Side-chain swaps in a minibinder against a Sphingomonas dioxygenase

The target is an Fe2OG dioxygenase domain-containing protein from Sphingomonas, possibly represented here by a single domain. The site consists of loops rich in aromatic and charged residues, together with adjoining strands. The binder is a helical protein of 70 residues. All structures and effects described here come from computation, and none has been measured by experiment.

Target sequence: MLDLFDAPLLPGLAMRANLITADEERMLIDRIDATGLEPFRFQGWTGKRLTTSFGWSYDFEVGCPKDAPPMPDWLLPIRDRAANFAGLPPEALIQALLIRYDPGAGIGWHRDRPIYGHVLGISLGEPATMRFRRRRAGGFDRASLPLEPRGGYHMSGPARHEWEHSIAPMERPRWSITFRSLVKRR

Starting binder sequence: SIAKKIFDEFMDDLINQYNPDDLGYHAVKNKDYYKKVLMDRLKDLSEEEKKEGEKLFDEIIEEFKKKFYQ

This is the structural model for those sequences.
Amino acid sequence: MLDLFDAPLLPGLAMRANLITADEERMLIDRIDATGLEPFRFQGWTGKRLTTSFGWSYDFEVGCPKDAPPMPDWLLPIRDRAANFAGLPPEALIQALLIRYDPGAGIGWHRDRPIYGHVLGISLGEPATMRFRRRRAGGFDRASLPLEPRGGYHMSGPARHEWEHSIAPMERPRWSITFRSLVKRR
Amino acid sequence: SIAKKIFDEFMDDLINQYNPDDLGYHAVKNKDYYKKVLMDRLKDLSEEEKKEGEKLFDEIIEEFKKKFYQ
């Protein structure tokens, strides 16, 4: 059964409630908190989100791609489920980004970097709203996606490449798992 | 300085806008927009402080360019 959105349709945006179970959610929160999450630091500035990544990474200090630790075994069934939801082979999801949003943390208006193809996310903990906007003459087109705990989303096509997205700062903790593919190399 | 304090707040906003591995690409791609955002925050300060803020911005953009545009 397909879920319906009240907001204007975005081509390339899909969601699924209850992509993972409540037991899986509890296990994932515990595992994510145990992975050695760190705030992002750049030249004395420190981000509010706590993050770690697996599989593939980009090293800001060196300015080039680098290998990250392989995805841990407990994450692989989750990656496989996200891939199945998106209709992708599991190996296409080369990176996992784990994020904890403590109170005050959010993420501003952005698109993921063009090197990434498909973007899939799984939400844990506090519900949030992902806001979308696209520039138009005289303003923005706008849309919203509810990020319910244990739900997943998939951004591809226009939703991935034409719309910016954001999450306003939150008052209660939220965790997310983001899987990304690379665009096909030429 | 007041300009440095405002620049640090601007940088806090910028660093929290993106995932870490996306930041440099977007900062450089949208540098003209972000420069306008910063200079608007500095608009009521002295010309010397506006110059200080602009210099800090140009320097950080050059750091991003060095790391992302080989």

Initially, the binder's first helix lies against target Trp45 and reaches the loops around Arg49 and Gly108. Its second helix meets target Phe40, Arg113 and Arg180, and its third meets Phe42, Trp45 and Phe60. Each mutant is made from, and compared with, the baseline, meaning the best design so far. Swapped residues always belong to the binder.

The first mutant has aspartate in place of Asn16 and tyrosine in place of Ile60. The modelled interface deteriorates sharply, and no reliable binding arrangement emerges. In the baseline, Asn16 hydrogen-bonds to the backbone of target Lys48, while its own backbone bonds to Arg49 and Gly108. Ile60 rests against target Phe42 and Trp45. Aspartate lacks the amide hydrogen-bond donor and tyrosine may be too bulky, but their effects cannot be separated.

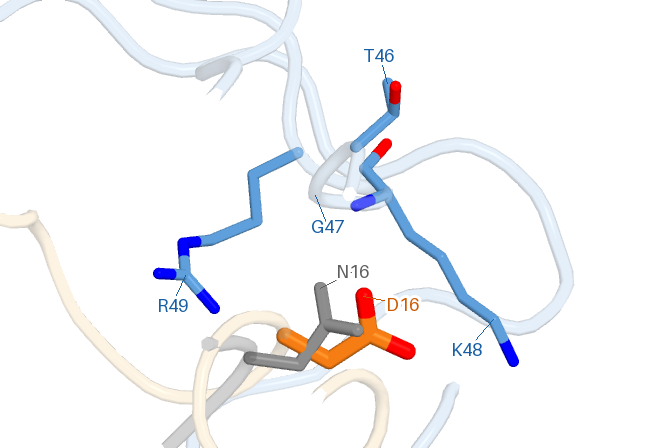
Aspartate in place of Asn16, superposed on the earlier pose near target Lys48 and Arg49, with the old side chain gray, the new one orange and target residues blue. These views use one predicted model apiece and draw its polar contacts as dashes; the text follows the consensus of the predictions, so the two can differ.

Threonine in place of Gln17, late in the first helix, improves the modelled interface. Glutamine touches target Gly108 and Trp109 and hydrogen-bonds to the Trp109 backbone. Threonine keeps the packing and backbone bond with Gly108 but gives up Trp109, so the contacts do not explain the gain. A shorter side chain may cost less to immobilize. Thr17 enters the baseline.

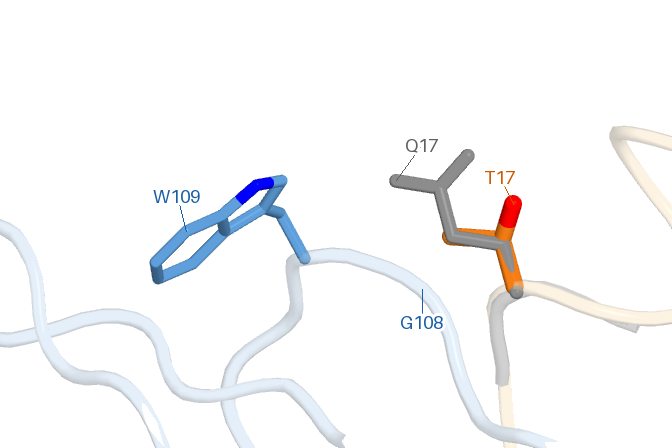
Threonine in place of Gln17, beside target Gly108 and Trp109.

With methionine in place of Asp21 and leucine in place of Ile60, the modelled interface deteriorates. Asp21, in the second helix, forms a salt bridge with target Arg180 and hydrogen bonds with Gln95 and Tyr116, whereas methionine merely leans on Gln95. Leu60 retains target Phe42 but loses Trp45. Removing a well-paired charge is a plausible cause, although either swap may contribute.

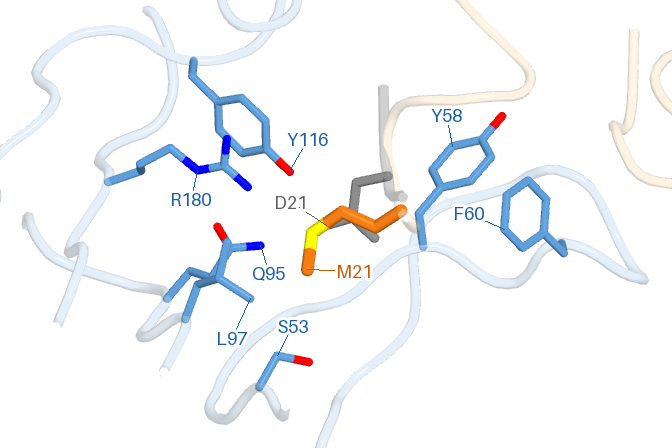
Methionine in place of Asp21, with target Gln95, Tyr116 and Arg180 among the residues drawn.

Isoleucine in place of Gln70 leaves the modelled interface essentially unchanged. This terminal glutamine only grazes target Tyr58, and isoleucine finds no lasting partner, so little seems to be at stake here. The baseline keeps Gln70.

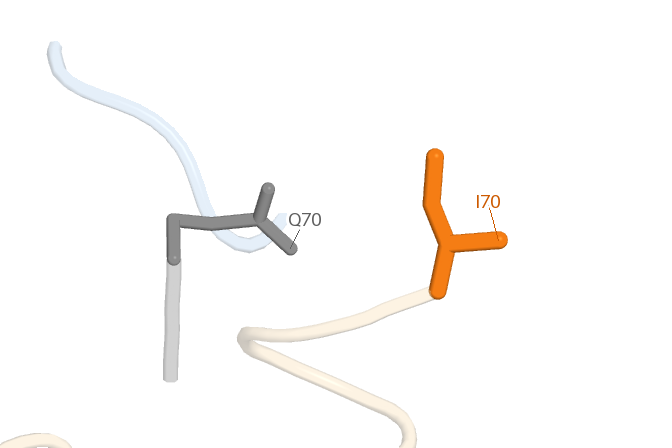
Isoleucine in place of Gln70, with the old binder superposed on the new pose and no target residue near enough to draw.

The next mutant carries serine in place of Asn16, and its modelled interface deteriorates. Serine preserves the hydrogen bonds to target Lys48 and Arg49, but loses the packing against Lys48 and the backbone bond to Gly108. The longer asparagine may better position this segment to engage both target loops at once.

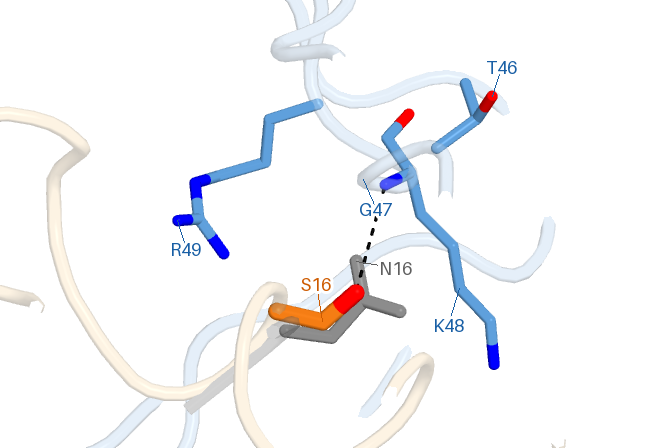
Serine in place of Asn16, beside target Thr46 through Arg49.

Combining arginine in place of Asn16, phenylalanine in place of Tyr18 and alanine in place of Gln70 makes the modelled interface deteriorate severely. The binder has no dependable pose. In the baseline, the loop residue Tyr18 lies against target His110 and bonds through its backbone to Arg49, while Gln70 is peripheral. A long, positive side chain at position 16 may fit poorly beside target Lys48 and Arg49, though loss of the Tyr18 hydroxyl could also matter.

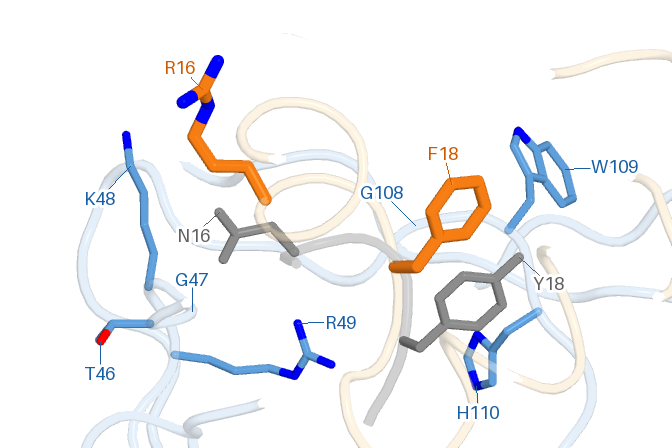
Arginine in place of Asn16 and phenylalanine in place of Tyr18, near target Lys48, Arg49 and His110.

Isoleucine in place of Thr17, with valine in place of Phe68, produces a large deterioration of the modelled interface. Ile17 keeps threonine's contacts with target Gly108. Phe68, in the third helix, sits against target Phe40, Phe42 and Phe60, whereas valine only brushes Tyr58. Binder Lys67 now reaches Phe60. The lost aromatic packing is the more visible explanation, but neither swap is tested alone.

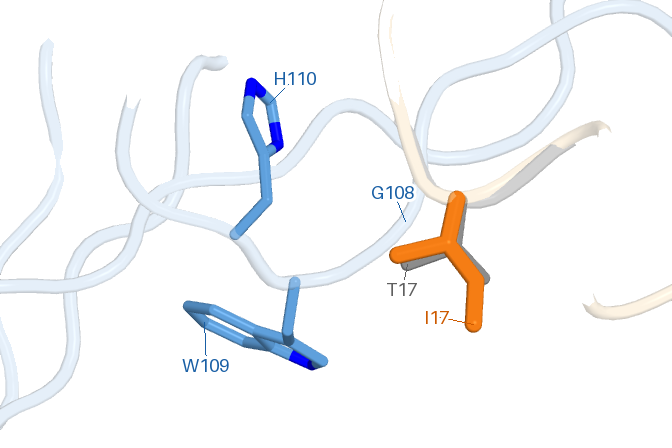
Isoleucine in place of Thr17, beside target Gly108, Trp109 and His110.

Another mutant has arginine in place of Phe7, glutamate in place of Ile15 and alanine in place of Pro20. Here the modelled interface deteriorates greatly, with no trustworthy placement of the binder. In the baseline, Phe7 contacts target Trp45, Ile15 contacts Phe40, Trp45 and Gly47, and Pro20 contacts Phe40. Putting charges against this aromatic surface while trimming nonpolar contact is probably costly, although the individual shares are unknown.

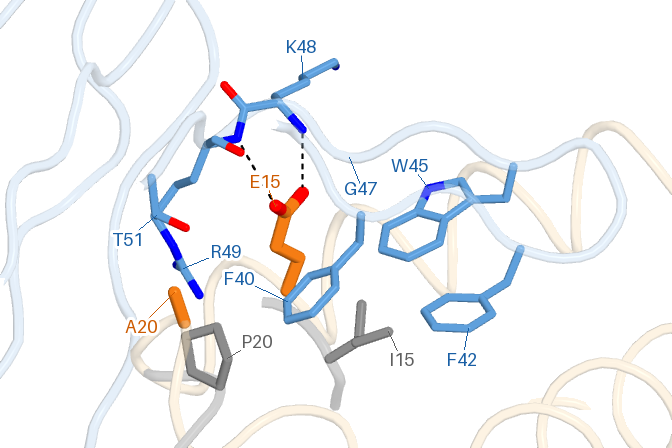
Glutamate in place of Ile15 and alanine in place of Pro20, near target Phe40, Trp45 and Gly47.

The mutant with leucine in place of Asp12 and leucine in place of Tyr69 improves the modelled interface. Asp12 scarcely reaches target Trp45, but leucine settles against it, extending the first helix's nonpolar face. Position 69 has no persistent target contact before or after, and binder Asn16 loses its packing against target Lys48. The new tryptophan contact is the likelier source of the gain, though it is not isolated. Both leucines join the baseline.

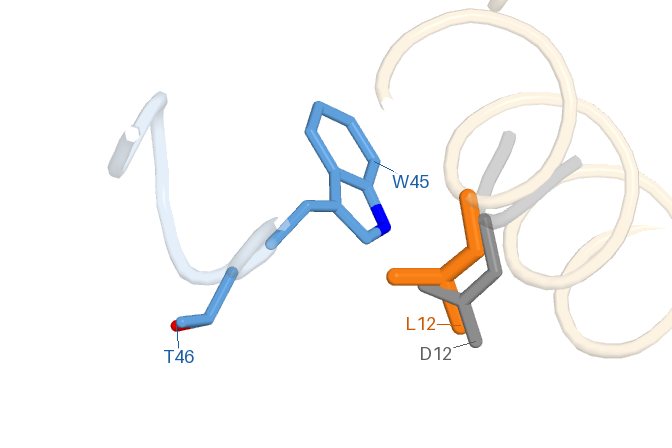
Leucine in place of Asp12, beside target Trp45 and Thr46.

Given tryptophan in place of Tyr18 and lysine in place of Leu69, the modelled interface deteriorates. Trp18 keeps the backbone bond to target Arg49 and the packing against His110. Lys69 gains only glancing contact with target Asp59 and Glu61. These contacts leave the decline unexplained, and the baseline stands.

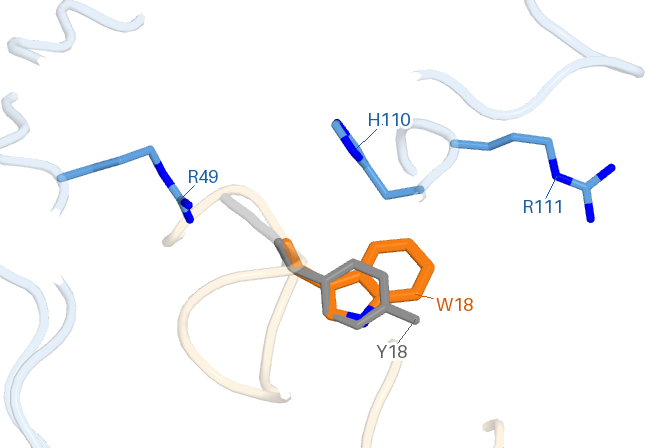
Tryptophan in place of Tyr18, near target Arg49, His110 and Arg111.

Phenylalanine in place of Tyr25 and isoleucine in place of Phe64 together leave the modelled interface much as it was. Phe25 still lies against target Arg113 and Pro114, and Ile64 still meets Phe42. Binder Ile15 additionally reaches target Phe42, and Ile60 reaches Gln43. The Tyr25 hydroxyl and the Phe64 ring appear dispensable, unless opposing effects cancel. Neither swap is retained.

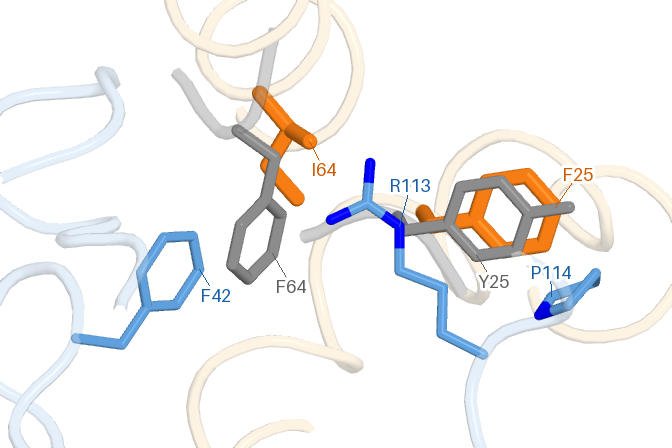
Phenylalanine in place of Tyr25 and isoleucine in place of Phe64, with target Phe42, Arg113 and Pro114.

With aspartate in place of Tyr25, the modelled interface deteriorates. The ring's packing against target Arg113 and Pro114 gives way to a marginal contact with Arg113, and a new hydrogen bond from binder Glu63 to target Gln43 does not compensate. Together with the phenylalanine result, this suggests that position 25 benefits from a broad packing surface more than from a charge opposite to the arginine's.

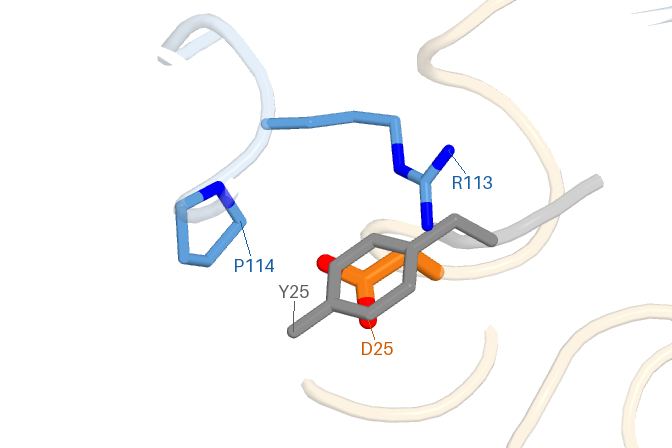
Aspartate in place of Tyr25, beside target Arg113 and Pro114.

The following mutant has valine in place of Leu23, alanine in place of His26 and alanine in place of Glu63. The modelled interface improves. Val23 keeps leucine's contact with target Phe40. Ala26 gives up histidine's hydrogen bond to the target Arg111 backbone and its packing against Arg113, while position 63 remains at the fringe of Phe42 and Gln43. No new contact accounts for the gain, though alanine may help by favoring the helices. All three swaps pass into the baseline.

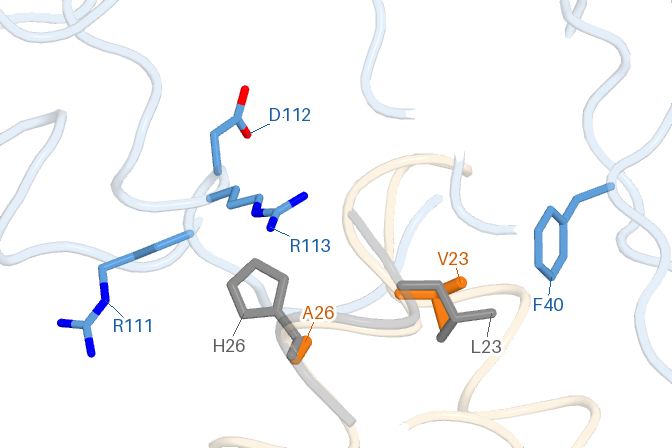
Valine in place of Leu23 and alanine in place of His26, near target Phe40, Arg111 and Arg113.

Arginine in place of Asn16, arginine in place of Tyr18 and phenylalanine in place of Val23 cause the modelled interface to deteriorate drastically. No credible pose remains to show the fate of the baseline's contacts with target Lys48, Arg49, Gly108, His110 and Phe40. The arginines add positive charge near basic target residues, and phenylalanine may crowd Phe40, but none can be singled out.

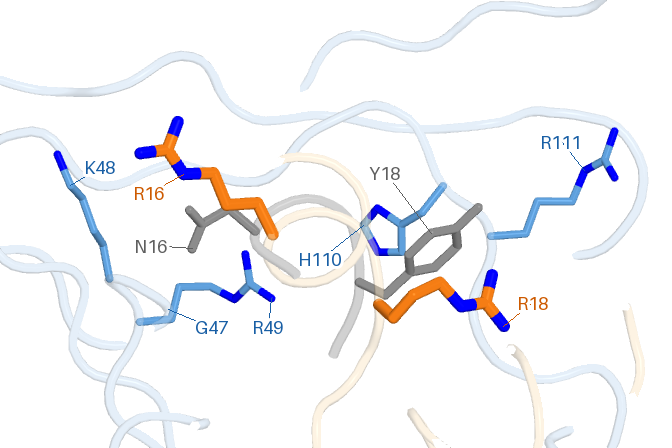
Arginine in place of both Asn16 and Tyr18, near target Lys48, Arg49, His110 and Arg111.

Valine in place of Ile60 makes no appreciable difference to the modelled interface. The smaller branched side chain loses target Phe42 but keeps Trp45, which appears to suffice. The baseline retains Ile60.

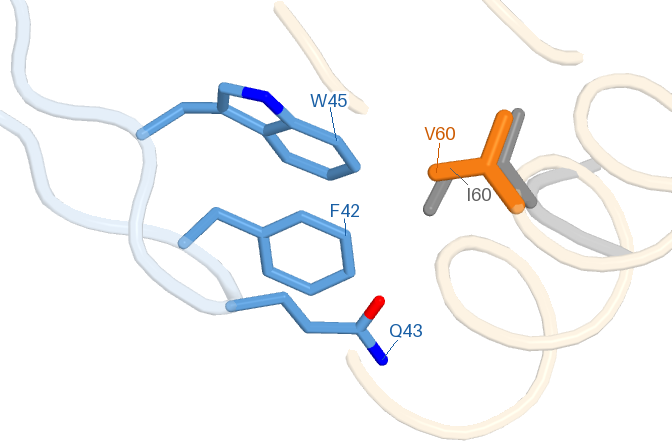
Valine in place of Ile60, near target Phe42, Gln43 and Trp45.

The best design overall therefore carries Leu12, Thr17, Val23, Ala26, Ala63 and Leu69. Its modelled interface is confidently predicted and greatly improved over the start.

Final binder sequence: SIAKKIFDEFMLDLINTYNPDDVGYAAVKNKDYYKKVLMDRLKDLSEEEKKEGEKLFDEIIEAFKKKFLQ

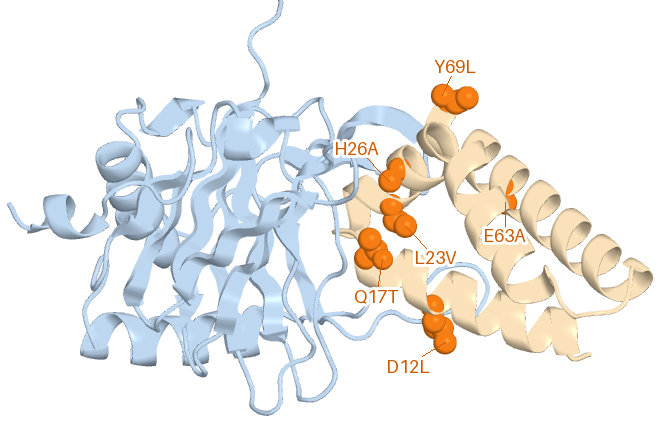
The final complex, with the target pale blue, the binder pale orange and side chains that differ from the start as orange spheres.

For this target, the predictions favor nonpolar coverage of Trp45, Phe40 and Phe42, supplied by binder Phe7, Met11, Leu12, Ile15, Pro20, Val23, Ile60 and Phe64, with some latitude in size at positions 60 and 64. They favor binder Asn16, Thr17 and Tyr18 for hydrogen bonding to the target's Lys48–Arg49 and Gly108–His110 loops. Binder Asp21 and Asp22 supply acidic partners for target Arg180, and an aromatic ring at position 25 suits target Arg113 and Pro114. Binder position 70 appears to matter little.

The predictions argue against replacing Asn16 or exchanging the ring at position 25 for a short acid. Less certainly, because the evidence comes from combined swaps, they disfavor charges at positions 7 and 15, replacing Tyr18, neutralizing Asp21 and shrinking Phe68, although Phe68 is not among the final model's main contacts.